# Designing a minibinder for an Actinomycetes DUF4440 domain-containing protein

Target sequence: MENLRDAERRLQAAQLAGDVQALDHLLDDRLIFTFGADTYTKTDDLELHRTRTQVMTALVEEELSVLTDGRAGVTWFLGTVEGTVNGEPFGARMRYTRSWLHDDTHGWRIIAAHASTTD

Starting binder sequence: SVISTRAAAYLIGFFLILVRRRRRGLLDENDPELLRLVEEFMAVYRRVIAAAYELAAKGGDDAALEAEIDRLEDEARRKFEAFRRKYGAANQ

This is the structural model for those sequences.
Amino acid sequence: MENLRDAERRLQAAQLAGDVQALDHLLDDRLIFTFGADTYTKTDDLELHRTRTQVMTALVEEELSVLTDGRAGVTWFLGTVEGTVNGEPFGARMRYTRSWLHDDTHGWRIIAAHASTTD
Amino acid sequence: SVISTRAAAYLIGFFLILVRRRRRGLLDENDPELLRLVEEFMAVYRRVIAAAYELAAKGGDDAALEAEIDRLEDEARRKFEAFRRKYGAANQ
Repeated sequence: MENLRDAERRLQAAQLAGDVQALDHLLDDRLIFTFGADTYTKTDDLELHRTRTQVMTALVEEELSVLTDGRAGVTWFLGTVEGTVNGEPFGARMRYTRSWLHDDTHGWRIIAAHASTTD
Repeated sequence: SVISTRAAAYLIGFFLILVRRRRRGLLDENDPELLRLVEEFMAVYRRVIAAAYELAAKGGDDAALEAEIDRLEDEARRKFEAFRRKYGAANQ
């Protein structure tokens, strides 16, 4: 079974590369992620990358905490994201909490996430 | 160099809403109110970014500029919330 820390690092690489196929494999179809007062789906997230509406040029991990219990896991990321959103410069220090499930066919996939900006 | 602003969260939220509406066939690209709200938000956002870069160039030591950034970020929040109220409802 793949280490969940390595799965998080694969996610980071896919985000930096804008690799929609890799992101599609890492996200469970049931994914709901929250940002501010709103909820979004896997399709919403993939569409940002597919259209190049969001482009990441840097992603710098400060902290990554991991908890696993059998086939379930949680990652806590703190770091800085740079790039563009709709061609405009973007930079933010981000906190992500992600819930993951593992199965033998797909490996680790994200089933829930929360993102916020921080100081 | 990297800057971090509260307005960055609103920029992401703005385009998440737009992308969702386009995917659902609810985005009229010729809607003048939509175009106005987007342009108004982007104008404020660019001012936040410009002021944040200026503050960073001064080593973060300019209280008047910090106050101006706070004002602009509140304006960005208000522009985003106006947009969200009109276009962002989950039941749309």

All structures here are computed, so every effect on binding is a prediction rather than a measurement.

## Variant 1

Problem: What does Ile12→Lys/Leu16→Lys/Val19→Met/Arg20→Met, all in helix 1, do to the starting binder?

Solution: Predicted binding is greatly reduced, and the variant has no reliable placement. In the parent sequence, Ile12 rests against target Phe35 and Phe90, and Leu16 against target Phe33, Tyr40 and Leu48. Burying charged lysines among these largely nonpolar groups is probably costly, although the methionines may contribute.

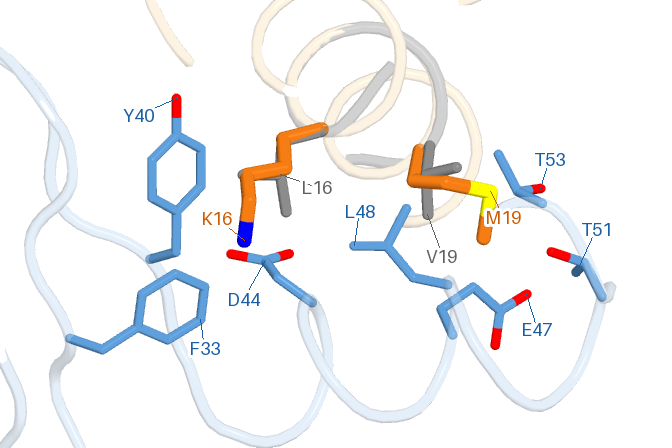
Val19→Met and Leu16→Lys overlaid on the parent pose near target Phe33, Tyr40 and Leu48, with old side chains gray, new ones orange and target residues blue. In every panel, a dashed line is a polar contact in that particular model; the text follows the consensus of the predictions, so the two can differ.

## Variant 2

Problem: How does Leu16→Phe/Arg23→Phe/Arg46→Val/Arg84→Ala, spanning three helices, fare?

Solution: The predicted effect is strongly negative, with no dependable bound structure. The replaced arginines at 23, 46 and 84 form salt bridges with target Asp44, Glu88 and Asp38, respectively. Uncharged substitutes cannot do so, and a rigid ring at binder position 16 may add crowding.

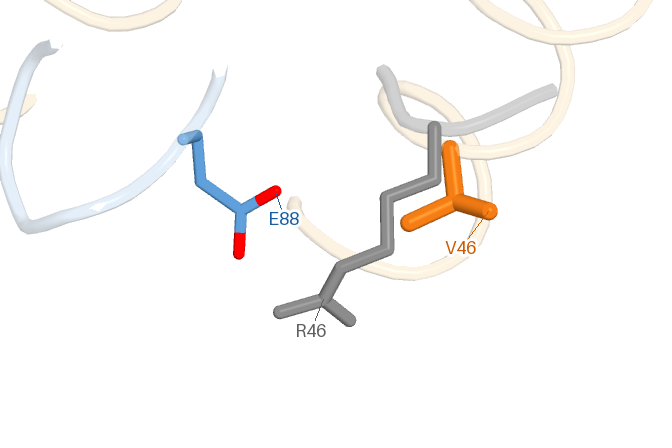
Arg46→Val overlaid on the parent pose beside target Glu88.

## Variant 3

Problem: What follows from Val2→Asn/Phe15→His/Arg20→Thr/Arg84→Met?

Solution: Predicted binding is sharply reduced, and the binder's position becomes uncertain. In the parent sequence, Phe15 covers target Thr53, Val85 and Asn86, while Arg20 hydrogen-bonds to the backbone of target Thr39. Histidine may be too polar and threonine too short for these roles, but no mutation is isolated.

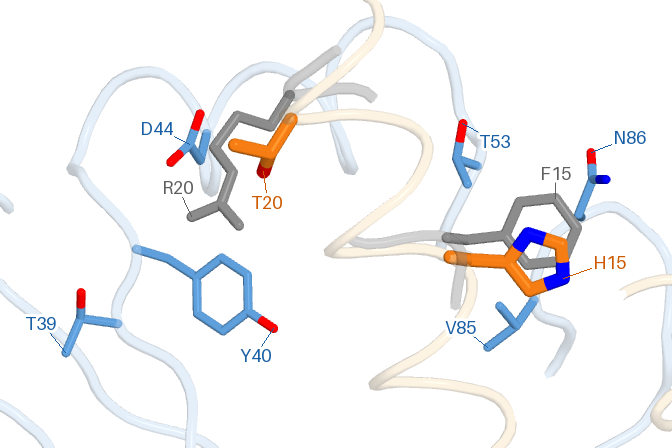
Phe15→His and Arg20→Thr near target Thr39, Tyr40, Val85 and Asn86.

## Variant 4

Problem: What happens with Ser4→Pro/Met42→Leu/Ile49→Leu/Ala89→Asp, in helix 2 and the terminal loops?

Solution: Predicted binding is greatly improved, and this becomes the parent sequence. Leu49 reaches target Pro89, where isoleucine has no steady contact, and Leu42 keeps the contact with target Glu88. Binder Asp89 adds hydrogen bonds to target Asp38 and Thr39, despite the nearby like charge. Pro4 meets target Gly91, giving up serine's hydrogen bond to the target Arg93 backbone.

Binder Arg20 also gains a salt bridge with target Asp38. The added nonpolar and polar contacts plausibly both help, but the credit belongs to the set.

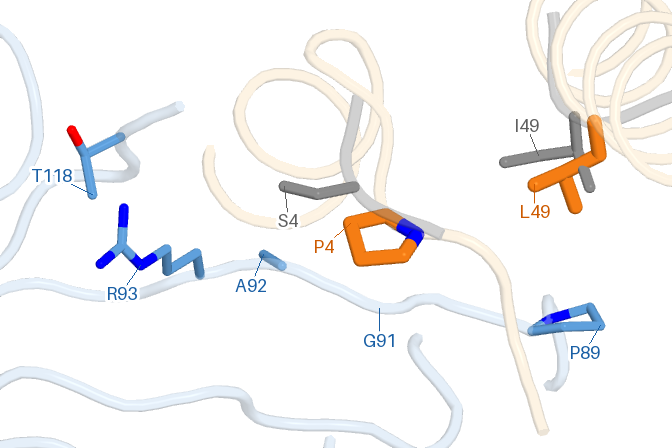
Ser4→Pro and Ile49→Leu near target Pro89, Gly91, Ala92 and Arg93.

## Variant 5

Problem: How does Phe15→Tyr/Arg84→Met compare with the new parent sequence?

Solution: Its predicted effect is strongly negative, and no trustworthy complex emerges. Methionine cannot reproduce Arg84's salt bridge to target Asp38 or its hydrogen bond to the target Ala37 backbone. Tyrosine adds a hydroxyl to the ring that lies against target Val85 and Asn86. Either change could be responsible.

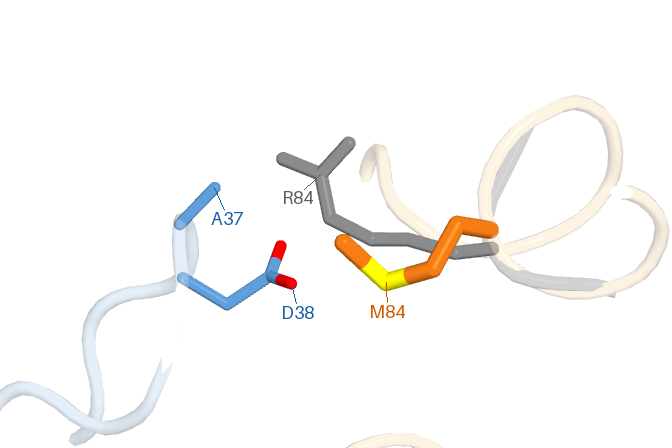
Arg84→Met overlaid on the parent pose beside target Ala37 and Asp38.

## Variant 6

Problem: What does Ile3→Pro alone do in the N-terminal loop?

Solution: Predicted binding is greatly improved, and Pro3 is carried forward. Both residues merely graze target Gly91, so their own contacts do not explain the result. Neighboring binder Val2 gains a backbone hydrogen bond to target Glu82, although binder Asp89 loses one to target Asp38. Proline's restricted backbone may hold the loop in a useful shape.

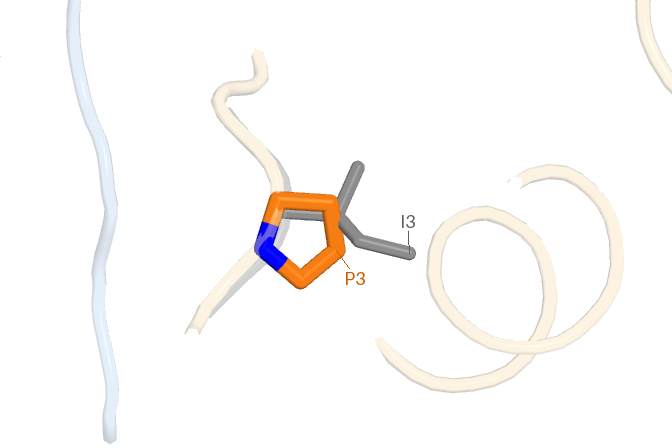
Ile3→Pro, with no target residue close enough to be drawn.

## Variant 7

Problem: What is the effect of Leu11→Glu in helix 1?

Solution: Predicted binding is greatly reduced. Leucine touches target Val85 and Glu88, whereas glutamate keeps only Val85, and the backbone hydrogen bond between binder Thr5 and target Gly91 disappears. A carboxylate probably suits neither the nonpolar valine nor the nearby acid.

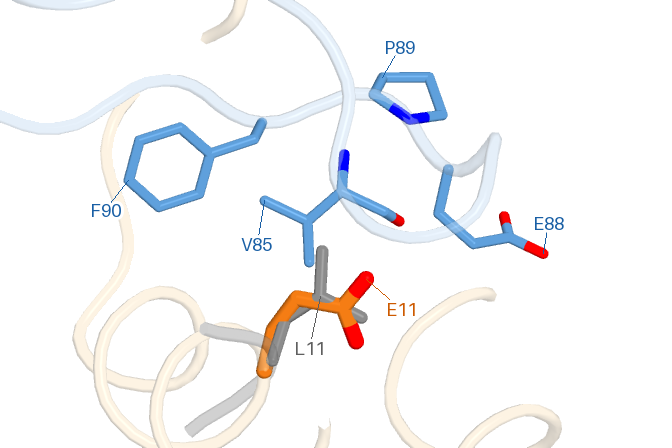
Leu11→Glu among target Val85, Glu88, Pro89 and Phe90.

## Variant 8

Problem: How does the binder respond to Ser1→His/Val2→Thr at its N-terminus?

Solution: Predicted binding is essentially unchanged, so the parent sequence stays. Position 1 only brushes target Glu82 either way. Threonine, similar in shape to valine, retains the backbone hydrogen bond to target Glu82 and the contacts with target Pro89, Phe90 and Gly91, which may explain the tolerance.

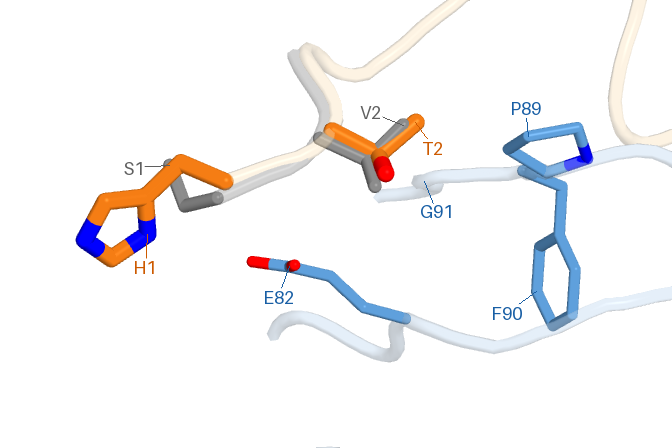
Ser1→His and Val2→Thr near target Glu82, Pro89, Phe90 and Gly91.

## Variant 9

Problem: What comes of Ala9→Val/Arg20→Ala/Arg23→Lys/Arg46→Lys, in helices 1 and 2?

Solution: The predicted effect is negative. Ala20 still touches target Tyr40 but lacks arginine's salt bridge to target Asp38 and hydrogen bond to target Thr39. Lys23 pairs with target Glu47 instead of Asp44, Lys46 keeps the bridge to target Glu88, and Val9 adds contact with target Phe35. The losses at position 20 seem the likeliest cause.

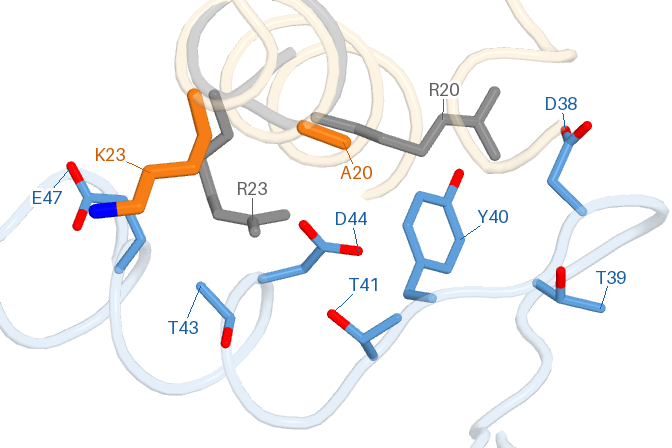
Arg20→Ala and Arg23→Lys near target Asp38, Tyr40, Asp44 and Glu47.

## Variant 10

Problem: Where does Leu11→Glu/Arg20→His leave the binder?

Solution: Predicted binding is sharply reduced, with no settled placement. Glu11 is already damaging alone, so histidine's share is unknown. Shorter and mostly neutral, it would probably struggle to replace arginine's links to target Asp38 and Thr39.

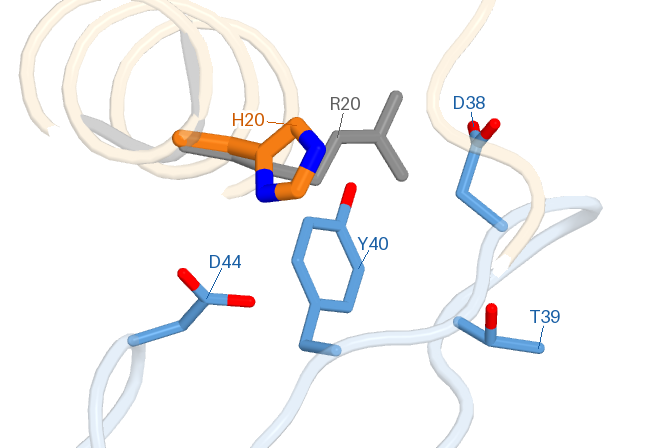
Arg20→His overlaid on the parent pose near target Asp38, Thr39, Tyr40 and Asp44.

## Variant 11

Problem: What should we expect from Ile12→Met/Arg23→Glu in helix 1?

Solution: The predicted effect is strongly negative, and the bound arrangement is unclear. In the parent sequence, Arg23 bridges to target Asp44 and lies against target Glu47, so reversing its charge likely causes repulsion. Flexible methionine may also fit target Phe35 and Phe90 less well than branched isoleucine.

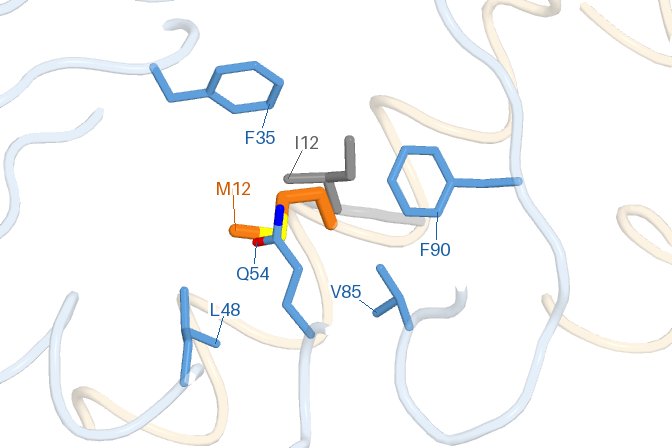
Ile12→Met overlaid on the parent pose near target Phe35, Val85 and Phe90.

## Variant 12

Problem: How do the adjacent mutations Ile12→Pro/Gly13→Ser play out?

Solution: Predicted binding is greatly reduced. Position 12 leaves target Phe35 and Phe90 for Gln54 and Val85, and binder Leu16 loses target Phe33 and Phe35. Ser13 gains hydrogen bonds to target Tyr40, which glycine only skims. Proline probably distorts helix 1, costing more in nonpolar contact than those bonds return.

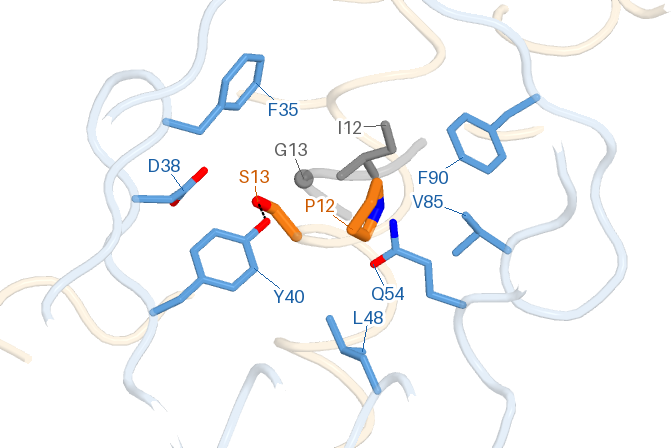
Ile12→Pro and Gly13→Ser near target Phe35, Tyr40, Gln54 and Phe90.

## Variant 13

Problem: What results from Pro4→Ala/Leu16→Met, in the N-terminal loop and helix 1?

Solution: Predicted binding is improved, and both mutations enter the parent sequence. Met16 meets the same target residues as leucine: Phe33, Phe35, Tyr40 and Leu48. Ala4 only grazes target Ala92, which proline rests against, while binder Ile17 and Arg20 gain packing against target Asp38. Methionine may adapt better to the aromatic cluster, but the mutations' effects cannot be separated.

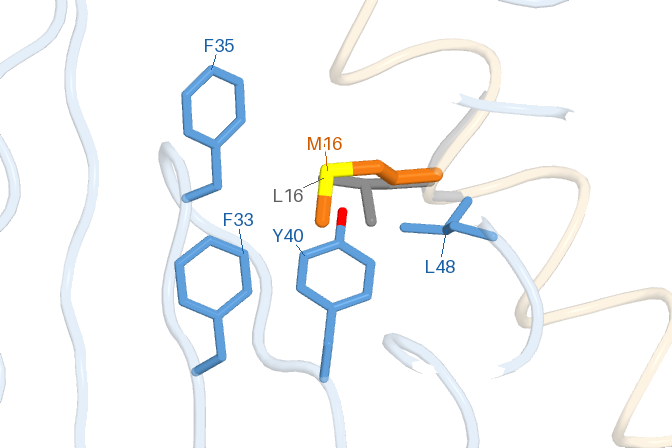
Leu16→Met among target Phe33, Phe35, Tyr40 and Leu48.

## Variant 14

Problem: What does Gly13→Glu/Arg46→Tyr do to this parent sequence?

Solution: The predicted effect is strongly negative, leaving no reliable complex. Binder Gly13 sits at the edge of target Phe35 and Tyr40, where a long, charged side chain may not fit. Tyrosine also cannot make Arg46's salt bridge with target Glu88.

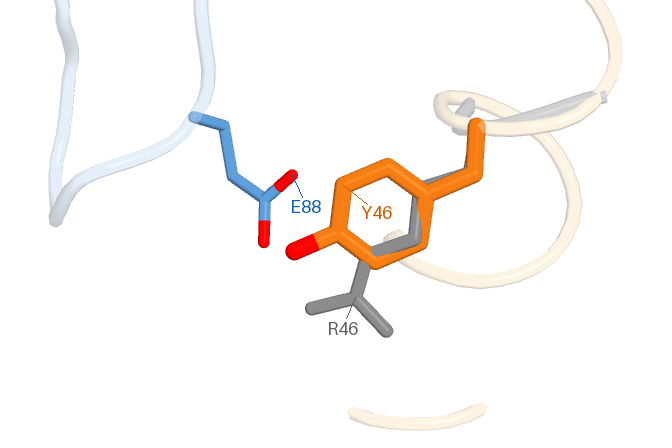
Arg46→Tyr overlaid on the parent pose beside target Glu88.

## Variant 15

Problem: How does Phe15→Val/Asp89→Leu, in helix 1 and the C-terminal loop, fare?

Solution: Predicted binding is reduced. Val15 still contacts target Val85 and Asn86, but binder Met16 loses target Phe33 and Phe35, suggesting that the smaller side chain lets the helix shift. Leu89 also gives up aspartate's faint contact with target Asp38, so the cause may be shared.

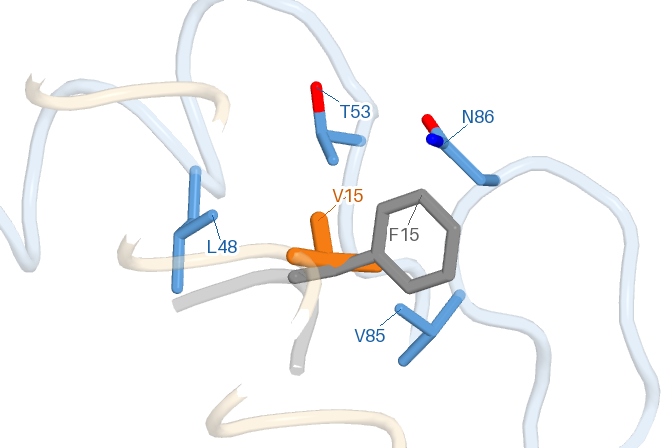
Phe15→Val near target Leu48, Thr53, Val85 and Asn86.

## Variant 16

Problem: What happens with Arg23→Glu/Gly88→Ser?

Solution: Predicted binding is greatly reduced, and the binder cannot be placed with confidence. As in variant 11, glutamate replaces an arginine facing target Asp44 and Glu47, making repulsion a likely cause. Binder Gly88 hardly reaches target Asp38, though serine could alter that loop.

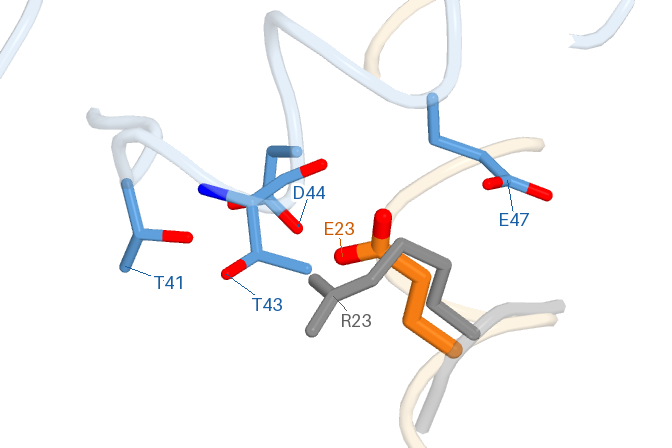
Arg23→Glu overlaid on the parent pose near target Thr43, Asp44 and Glu47.

## What this target wants

Variant 13 is the best overall, with predicted binding greatly improved over the start. It carries Ile3→Pro/Ser4→Ala/Leu16→Met/Met42→Leu/Ile49→Leu/Ala89→Asp.

Final sequence: SVPATRAAAYLIGFFMILVRRRRRGLLDENDPELLRLVEEFLAVYRRVLAAAYELAAKGGDDAALEAEIDRLEDEARRKFEAFRRKYGDANQ

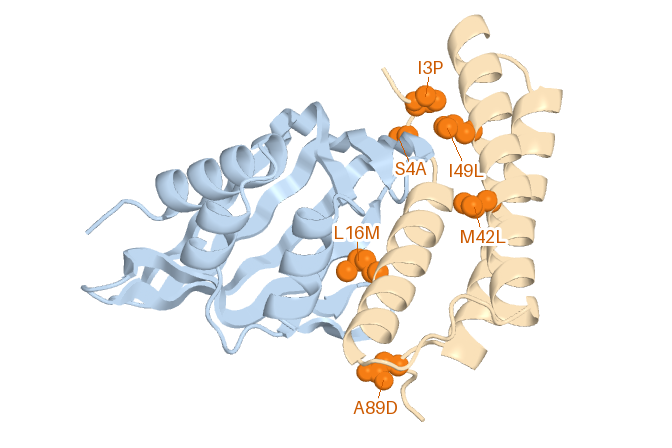
The whole final complex, with the target pale blue, the binder pale orange and side chains that differ from the start as orange spheres.

The predictions favor a nonpolar face on binder helix 1. Leu11 and Phe15 cover target Val85, Ile12 meets target Phe35 and Phe90, and Val19 touches target Leu48. Methionine or leucine at 16 fits against target Phe33, Phe35 and Tyr40.

Around that face, they favor long, positive side chains: binder Arg20 and Arg84 for target Asp38, Arg23 for target Asp44, and Arg46 for target Glu88. Proline at binder position 3 is the one gain traced to a single mutation, while Leu49, against target Pro89, is supported only as part of a group.

The predictions disfavor charges on the nonpolar face, an acid at binder position 23, proline at 12, and removal of the interface arginines. Of these, only Leu11→Glu is tested alone, and the rest are inferred from combined mutations.